Designing a two-helix minibinder against the TIR domain-containing protein from Fibrobacteraceae

The target here is a TIR domain-containing protein from Fibrobacteraceae, and the binder covers a surface built mostly from helices. One side of it is rich in lysine, the middle mixes a tryptophan with glycines and leucines, and the far side offers a tyrosine, an isoleucine and exposed backbone. The binder is a 68-residue minibinder that lays two helices across this surface. All the structures, and all the gains, losses and ties described below, are computed estimates, not measurements.

Target sequence: MALFNINRFEKIARESRGTIVESAAQESVRLNSEMYCFSQFDDLKKYDIFLSHSYKDRIAVAGLVKYLKKQYGYEIYVDWIEDNTLDRTSVTKETANVIKNRMKNCKCLFYVTSENAPSSKWMPWELGLMDGLKGRVAICPLIRGTSSSDVYQGQEYLGIYPYISENPKKGSDELTLWVNDNEACYVKFKAWLDGKLPCLHKDDE
Starting binder sequence: NEEDEELEQELIDLFLRSLQRLDAKLRDPSLTDSQRAIIAYLARATRSFIREYRRERAERREREREEQ

Folding the sequences together gives this model.
């Protein structure tokens, strides 16, 4: 597994616990409750990730958040942004101050990309603000289709920010997150949060 | 008021830091056309945010002068 597949994480979001069978209505109520909980900022909590995304991707994002919390234990704050309805001119200074202060309590920003991301005027604001605050911004690509490559081809953000992938640690079957400048230049996500930069690994494994 | 002005200046400073990195990246000759277009878009958006906060600050300072 390399990049984050939309279908996989939508499936994770929709699955109920254990053998519980849900109606469509029960599933919808549970999903809405879970997404609401992910968006509640706790001032007393330290967060690893401020997750910025288009609302159109919310189901896949919900599955991704559930997965990352269960698999790695990361604390994630999700900012649910409505596409094309929010721009900088509709954001009050009070709202801007709240979001800025929440970002200060997060170690990095995941900028979730998909076909929807370039149309959101709010994502450039959050991305630029976190970049200015901490310089720890990573792209979290959501891909459609069957690609499982850890190489993020054809996406425009490779020239600006690193991207997140999931791959085994060297010499192990244990999965971890990686921060990649490209397929040859990367670092473990936990090390990146501690200030280490992606470095060259091609030819030396 | 002072709180609004402090927030505006903080936001301007933060966006200026990000803009400096974006402009530096735009000078990279190895960028593809698609990469360059997205970086340019982000830089334009960031410049727009800075311009708006500077305008709001200037308008508030003018109102405050007229009230005194």
């Amino acid at each position: 597994m390399a990049l984050f597949n939309i279908n996989r994480f939508e499936k994770i979001a929709r699955e109920s616990r254990g053998t519980i069978v849900e109606s469509a209505a029960q599933e919808s109520v549970r999903l809405n409750s879970e997404m609401y909980c992910f968006s509640q900022f706790d001032d007393l909590k330290k967060y690893d990730i401020f997750l910025s995304h288009s609302y159109k991707d919310r189901i896949a994002v919900a599955g991704l958040v559930k997965y990352l919390k269960k698999q790695y234990g990361y604390e994630i704050y999700v900012d649910w942004i409505e596409d094309n309805t929010l721009d900088r001119t509709s954001v009050t200074k009070e709202t801007a101050n709240v979001i800025k202060n929440r970002m200060k309590n997060c170690k990095c920003l995941f900028y979730v990309t998909s076909e929807n991301a370039p149309s959101s005027k709010w994502m450039p604001w959050e991305l630029g603000l976190m970049d200015g605050l901490k310089g720890r911004v990573a792209i979290c690509p959501l891909i459609r289709g069957t690609s499982s490559s850890d190489v993020y081809q054809g996406q425009e953000y490779l020239g600006i920010y690193p991207y997140i992938s999931e791959n085994p640690k060297k010499g192990s079957d244990e999965l971890t997150l990686w921060v990649n400048d490209n397929e040859a230049c990367y670092v473990k996500f936990k090390a990146w949060l501690d200030g280490k930069l992606p470095c060259l690994h091609k030819d030396d494994e | 008021n002072e709180e609004d002005e402090e927030l505006e200046q903080e936001l301007i400073d933060l966006f200026l830091r990000s803009l400096q990195r974006l402009d530096a990246k735009l000078r990279d000759p190895s960028l593809t056309d698609s990469q360059r277009a997205i970086i340019a878009y982000l830089a334009r958006a960031t410049r727009s945010f800075i311009r708006e906060y500077r305008r709001e600050r200037a308008e508030r300072r003018e109102r405050e002068r007229e009230e005194q």

On the target, the lysine side is K93, K100 and K104, with A96 and N97 among them. The middle is P124, W125, G128, L129, D131, G132 and L133, and the far side is Q155 to Y161. In the starting design, helix 1 of the binder puts L7 and E10 by the lysines, L14 and F15 over the middle, and R21 beside D131. Helix 2 brings I38, I39 and L42 to the far side, and F49 and Y53 to W125. Each mutant below is built on the current lead and replaces it only if its predicted binding is stronger.

1. The first mutant is L11F/F15M/L42Q/F49I, with two mutations on each helix. Its predicted binding is much weaker, so the starting design remains the current lead. In the lead, F15 lies against W125, G128 and L129, F49 against P124 and W125, and L42 against P124 and Y157, while L11 makes only marginal contact. The model finds no reliable placement for the mutant, so its new contacts can't be read. Swapping L42 for a polar glutamine probably suits that greasy spot poorly, but four mutations came together and none can be singled out.

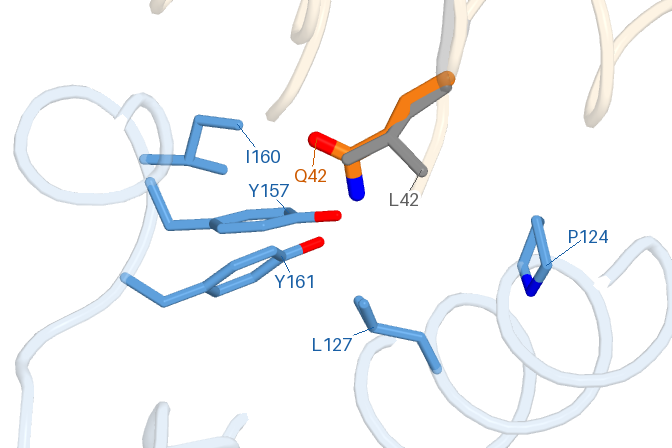
Close-up of L42Q laid onto the earlier design's pose, with the old side chain gray, the new one orange and target residues P124, L127, Y157, I160 and Y161 blue. Throughout, dashed lines are the polar contacts of just the one model drawn; the discussion ignores those that don't recur across predictions.

2. Next comes F15S/E52K, one mutation in the middle of helix 1 and one on helix 2. This mutant is predicted to bind far more weakly, and the lead is unchanged. F15 covers W125, G128 and L129 in the lead, and S15 keeps no lasting contact with the target. E52 touches nothing beforehand, while K52 gains an H-bond to the backbone of V91. That new bond evidently doesn't make up the difference, and the likely reason is that serine is too small and polar to replace an aromatic ring beside W125.

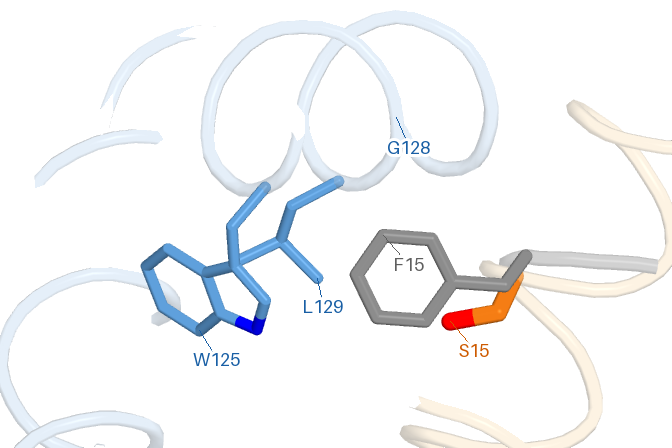
Close-up of F15S with target residues W125, G128 and L129.

3. This mutant is E8R/L11R/F15H/K25Y, all on helix 1. It is expected to reduce affinity greatly, and the lead stays put. E8 pairs with K93 of the target through a salt bridge, L11 sits near A96, K100 and L129, F15 covers W125, and K25 rests on I160. The mutant has no trustworthy pose, so what replaces those contacts is unknown. A plausible factor is charge: E8R and L11R bring positive groups towards a patch that already holds K93 and K100.

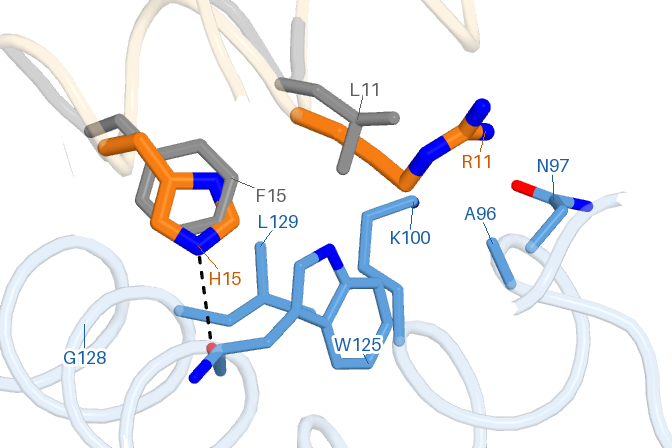
Close-up of F15H and L11R with target residues A96, N97, K100, W125, G128 and L129.

4. Here the mutations are L14F/S34D/I38N/E56D, the first on helix 1 and the rest on helix 2. Predicted binding is weaker, though not drastically, and the lead is kept. F14 holds the old contacts of L14 with L129, G132 and L133 and adds K100. N38 gains an H-bond to the backbone of Q155 but gives up Y157, and D34 merely grazes Q155. E56 forms a salt bridge with K93 that D56 loses, perhaps because aspartate is shorter than glutamate. Which change matters most is open.

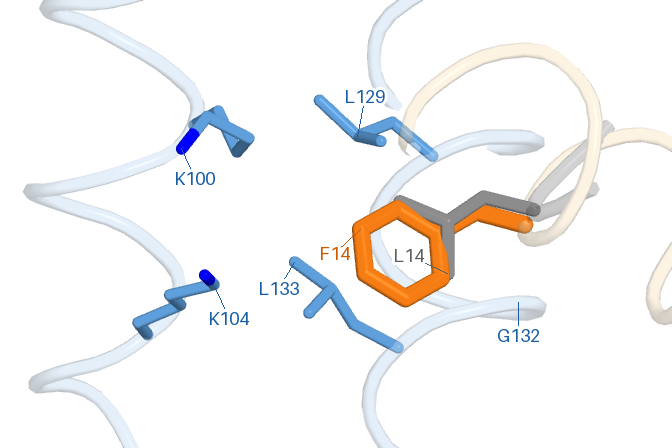
Close-up of L14F with target residues K100, K104, L129, G132 and L133.

5. R21Y/S34K/I38M/Y53I spreads one mutation over helix 1 and three over helix 2. The mutant is predicted to bind worse than the current lead, which therefore carries on. R21 has a salt bridge with D131, and Y21 only skims that residue, as expected when the positive charge goes. Y53 loses its H-bond to W125 once it becomes isoleucine. K34 does settle against E156, and M38 trades E156 for I160 while keeping Y157, but these contacts don't rescue the prediction.

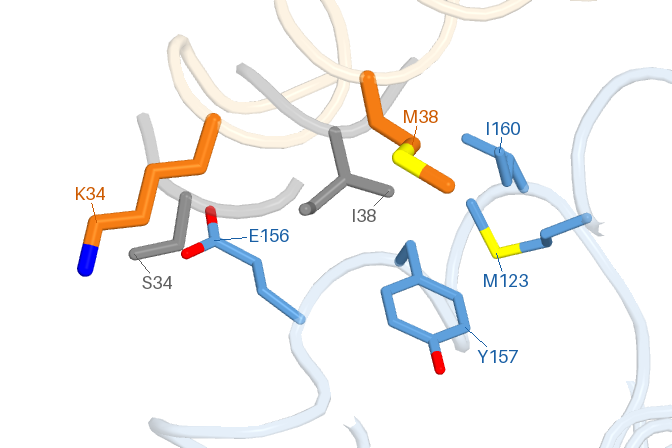
Close-up of I38M and S34K with target residues M123, E156, Y157 and I160.

6. F15S/Q35Y pairs a helix 1 mutation with one near the start of helix 2. Predicted binding drops sharply, and the lead does not change. Q35 lies against E156 and G159 in the lead, and F15 against W125, G128 and L129. The modelled complex is too uncertain to show where S15 or Y35 ends up. F15S was also part of a much weaker mutant earlier, which fits a need for a large nonpolar group there, but the share owed to Q35Y is unknown.

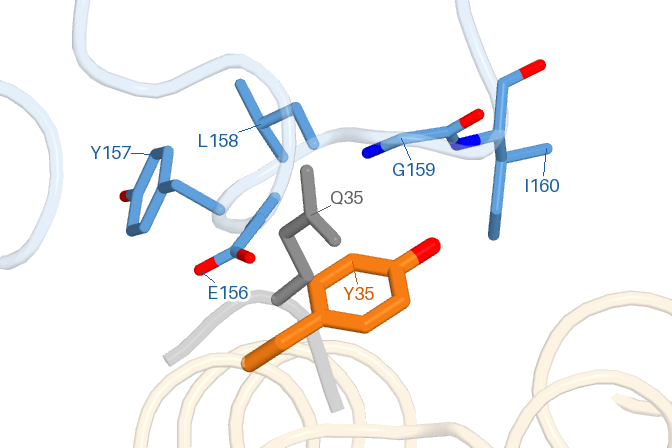
Close-up of Q35Y with target residues E156, Y157, L158, G159 and I160.

7. The seventh mutant carries L14V/F15D on helix 1 and I39K/E52W on helix 2. It is predicted to bind much more weakly, leaving the lead in place. L14 touches L129, G132 and L133, F15 covers W125, and I39 rests on I160, while E52 has no contact to lose. No dependable pose comes out for the mutant. The most likely trouble is that F15D and I39K each put a charge where a nonpolar side chain meets a largely nonpolar part of the target.

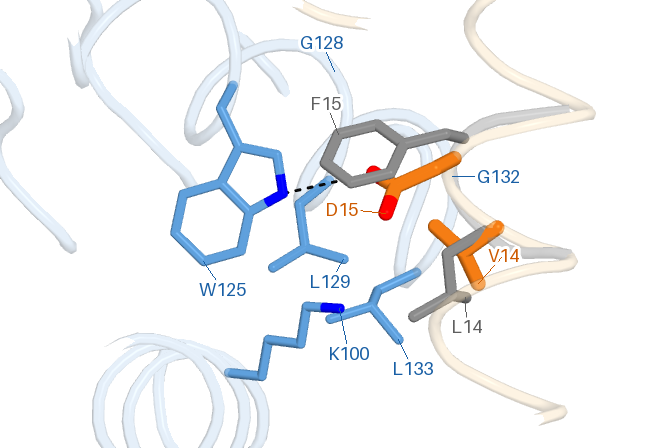
Close-up of L14V and F15D with target residues K100, W125, G128, L129, G132 and L133.

8. Now L31R/F49L/E52S/R61E, with L31 in the loop between the helices and the others on helix 2. The mutant is expected to reduce affinity by a wide margin, so the lead holds. R31 gains an H-bond to the backbone of G159, and neither E52 nor R61 touches the target before or after. L49 keeps W125 but lets go of P124, and farther away D4 loses K93 and L7 loses K100. Leucine lacks the flat ring of phenylalanine, which may matter beside W125, yet these modest shifts don't fully explain so large a drop.

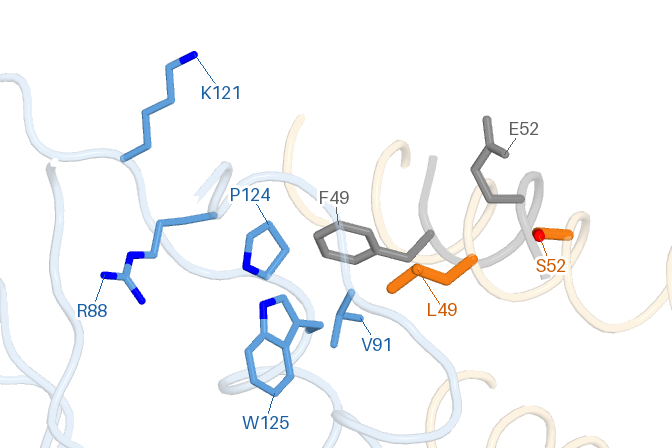
Close-up of F49L and E52S with target residues R88, V91, K121, P124 and W125.

9. E10M/K25Y on helix 1 is combined with F49I/R60M on helix 2. Predicted binding is far weaker, and the lead survives. E10 forms salt bridges with K100 and K104, K25 rests on I160, F49 lies against P124 and W125, and R60 sits uncomfortably near K93, a like charge. The mutant's placement is too unsure to read new contacts. Removing R60's charge could have helped in principle, but E10M also removes the negative charge facing two lysines, a probable cost.

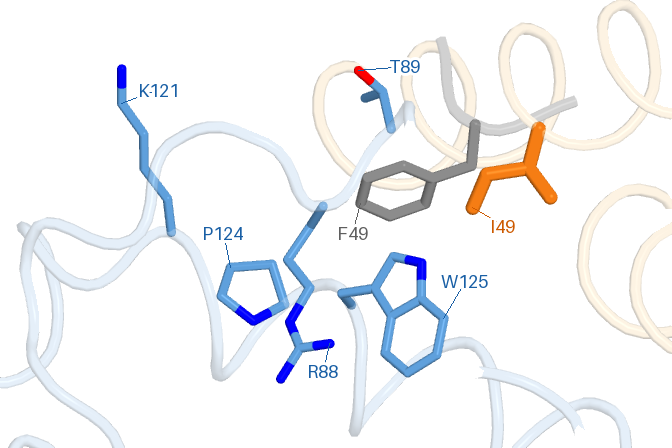
Close-up of F49I with target residues R88, T89, K121, P124 and W125.

10. L14A/S18A trims two neighbouring positions on helix 1. This mutant is predicted to bind more tightly, and it becomes the current lead. A14 still meets G132 and L133 but gives up L129, and A18 stays on G128 while losing contact with D131, including an H-bond. On paper that is fewer contacts, so the contact list doesn't explain the gain. One possibility is that small side chains fit better against this glycine-containing stretch. The two mutations were made together, so they share the credit.

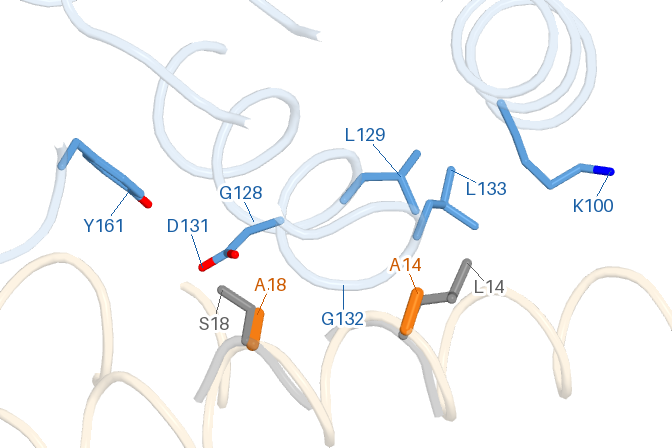
Close-up of L14A and S18A with target residues K100, G128, L129, D131, G132, L133 and Y161.

11. R17K/E52F comes next, one mutation per helix, on the new lead. Predicted binding is essentially unchanged, and the lead is not replaced. R17 has an H-bond to the backbone of G132, while K17 keeps the contact with G132 but not the bond. F52 finds S90, where E52 touched nothing. Around them, L11 gains A96, I38 gains I160, and K25 swaps G159 for an H-bond to the backbone of I160, while Q35 loses G159. Small gains and losses seem to cancel out.

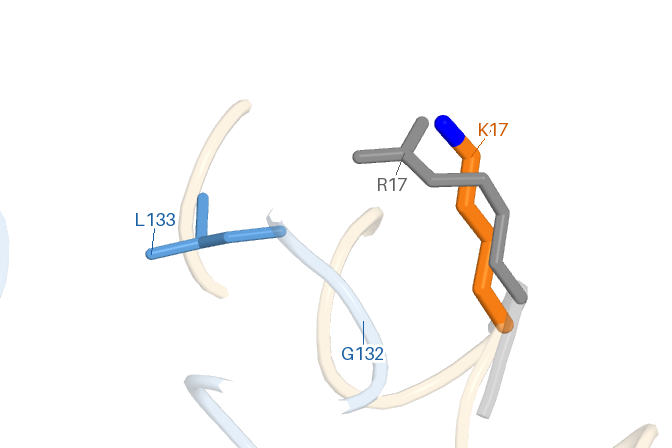
Close-up of R17K with target residues G132 and L133.

12. The mutations are E10N on helix 1 and S34E/I39F/Y53M on helix 2. The mutant is predicted to bind much worse, and the lead is retained. E10 has its salt bridges with K100 and K104, I39 sits on G159 and I160, and Y53 has its H-bond to W125; S34 contributes little. The model can't place this version reliably. Asparagine is polar but uncharged, so it can't pair with the lysines as glutamate does, which is one likely part of the loss.

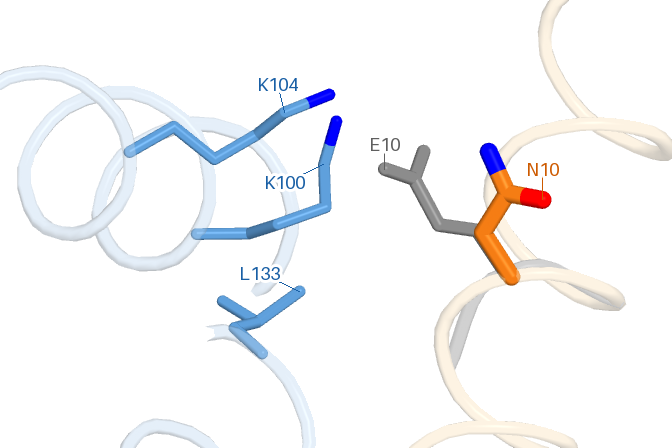
Close-up of E10N laid onto the earlier design's pose, with target residues K100, K104 and L133.

13. This one is A14Q/F15L/R17H on helix 1 with F49E on helix 2. Predicted binding falls steeply, and the lead stays as it was. A14 is the small residue against G132 and L133, F15 and F49 both lean on W125, and R17 reaches the backbone of G132. Again there is no believable pose to compare. F49E puts a charge in place of an aromatic ring at P124 and W125, a likely problem, though the other three mutations may contribute too.

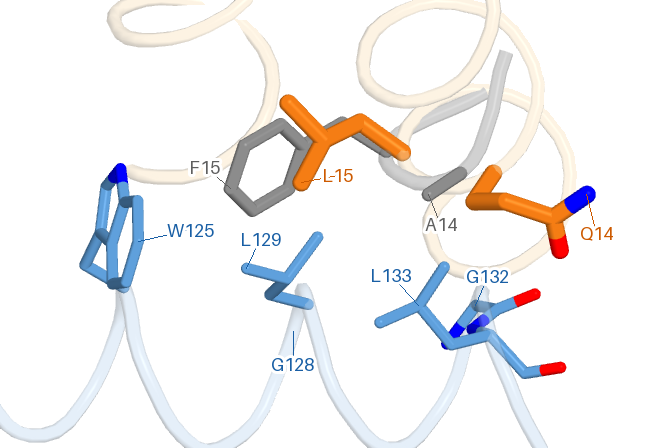
Close-up of A14Q and F15L laid onto the earlier design's pose, with target residues W125, G128, L129, G132 and L133.

14. E8Y/R17K on helix 1 meets I38F/T46H on helix 2. The mutant is expected to enhance affinity, and it takes over as the current lead. F38 keeps the contacts of I38 with E156 and Y157 and adds M123 and I160, and H46 reaches G128 where T46 touched nothing. Q35 also gains an H-bond to the backbone of Q155, and L42 gains Y161. Against that, Y8 gives up the salt bridge with K93, and K17 drops the H-bond to G132. The broad aromatic ring of F38 probably helps on this nonpolar patch, but no mutant tests it alone.

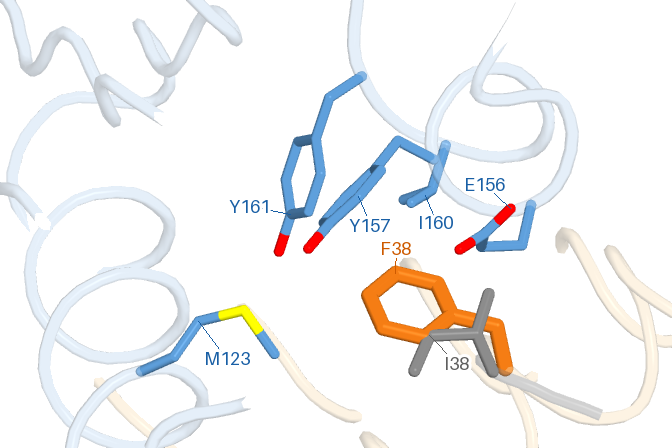
Close-up of I38F with target residues M123, E156, Y157, I160 and Y161.

15. D4W/L7T/E10W/K17N puts four mutations on helix 1. Its predicted binding is far weaker, so the lead is kept. W4 loses D4's salt bridge with K93 and touches nothing lasting, and T7 only brushes A96 and K100 where L7 also reached K93 and N97. W10 sits against K100, L129 and L133 but has no salt bridges, and N17 gains an H-bond to the backbone of G132. R21 also loses I160. Two acids facing lysines are gone at once, which plausibly outweighs the new contacts.

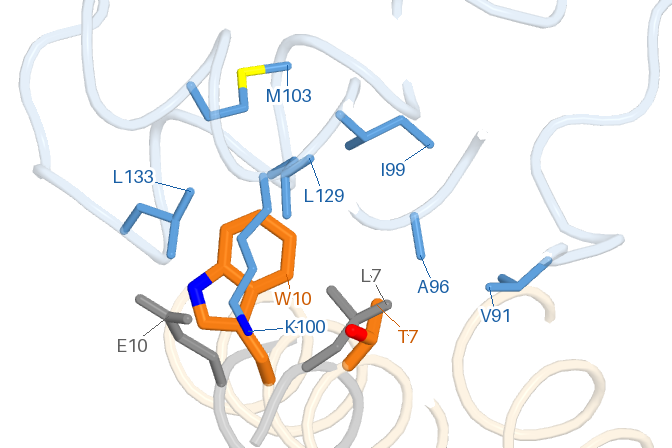
Close-up of E10W and L7T with target residues V91, A96, I99, K100, M103, L129 and L133.

The best design overall is therefore mutant 14, which carries E8Y, L14A, R17K, S18A, I38F and T46H relative to the start. Its predicted binding is much stronger than that of the starting design.

Final binder sequence: NEEDEELYQELIDAFLKALQRLDAKLRDPSLTDSQRAFIAYLARAHRSFIREYRRERAERREREREEQ

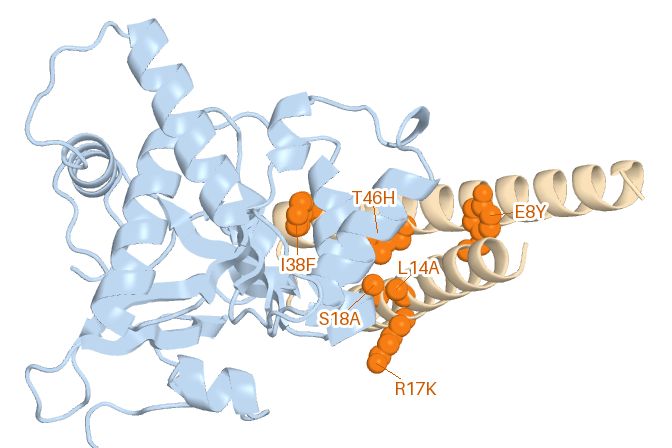
The whole final complex, with the target pale blue, the binder pale orange and the side chains that differ from the start shown as orange spheres.

What does this target want from a binder? The predictions favor aromatic side chains at W125. F15 and F49 both sit there, and every mutant that replaces either one is predicted to be much weaker, whether the newcomer is small, polar, charged or merely aliphatic. Those mutations always had company, so the pattern is consistent but not proof for any single one. Y53, with its H-bond to W125, also looks worth keeping.

On the lysine side, the predictions favor acids at positions 4 and 10, facing K93, K100 and K104, with L7 between them. Every mutant that changes E10 is much weaker. Position 8 is more forgiving: E8Y is part of the best design, although E8R appears in a poor one. Added positive charge near these lysines is best avoided.

Near G128, G132 and L133, small residues are favored: A14 and A18 came in together with a gain, while F, V and Q at position 14 all appear in weaker mutants. Lysine at position 17 is tolerated. R21 is worth keeping for D131.

On the far side, a broad nonpolar residue at position 38 looks best, since F38 arrives with a gain while N38 and M38 sit in weaker mutants. I39 and L42 are best left nonpolar, although I39F was also in a much weaker mutant, so bigger is not automatically better. Finally, new contacts at the edge, such as those from K52 or R31, do not make up for damage to this core.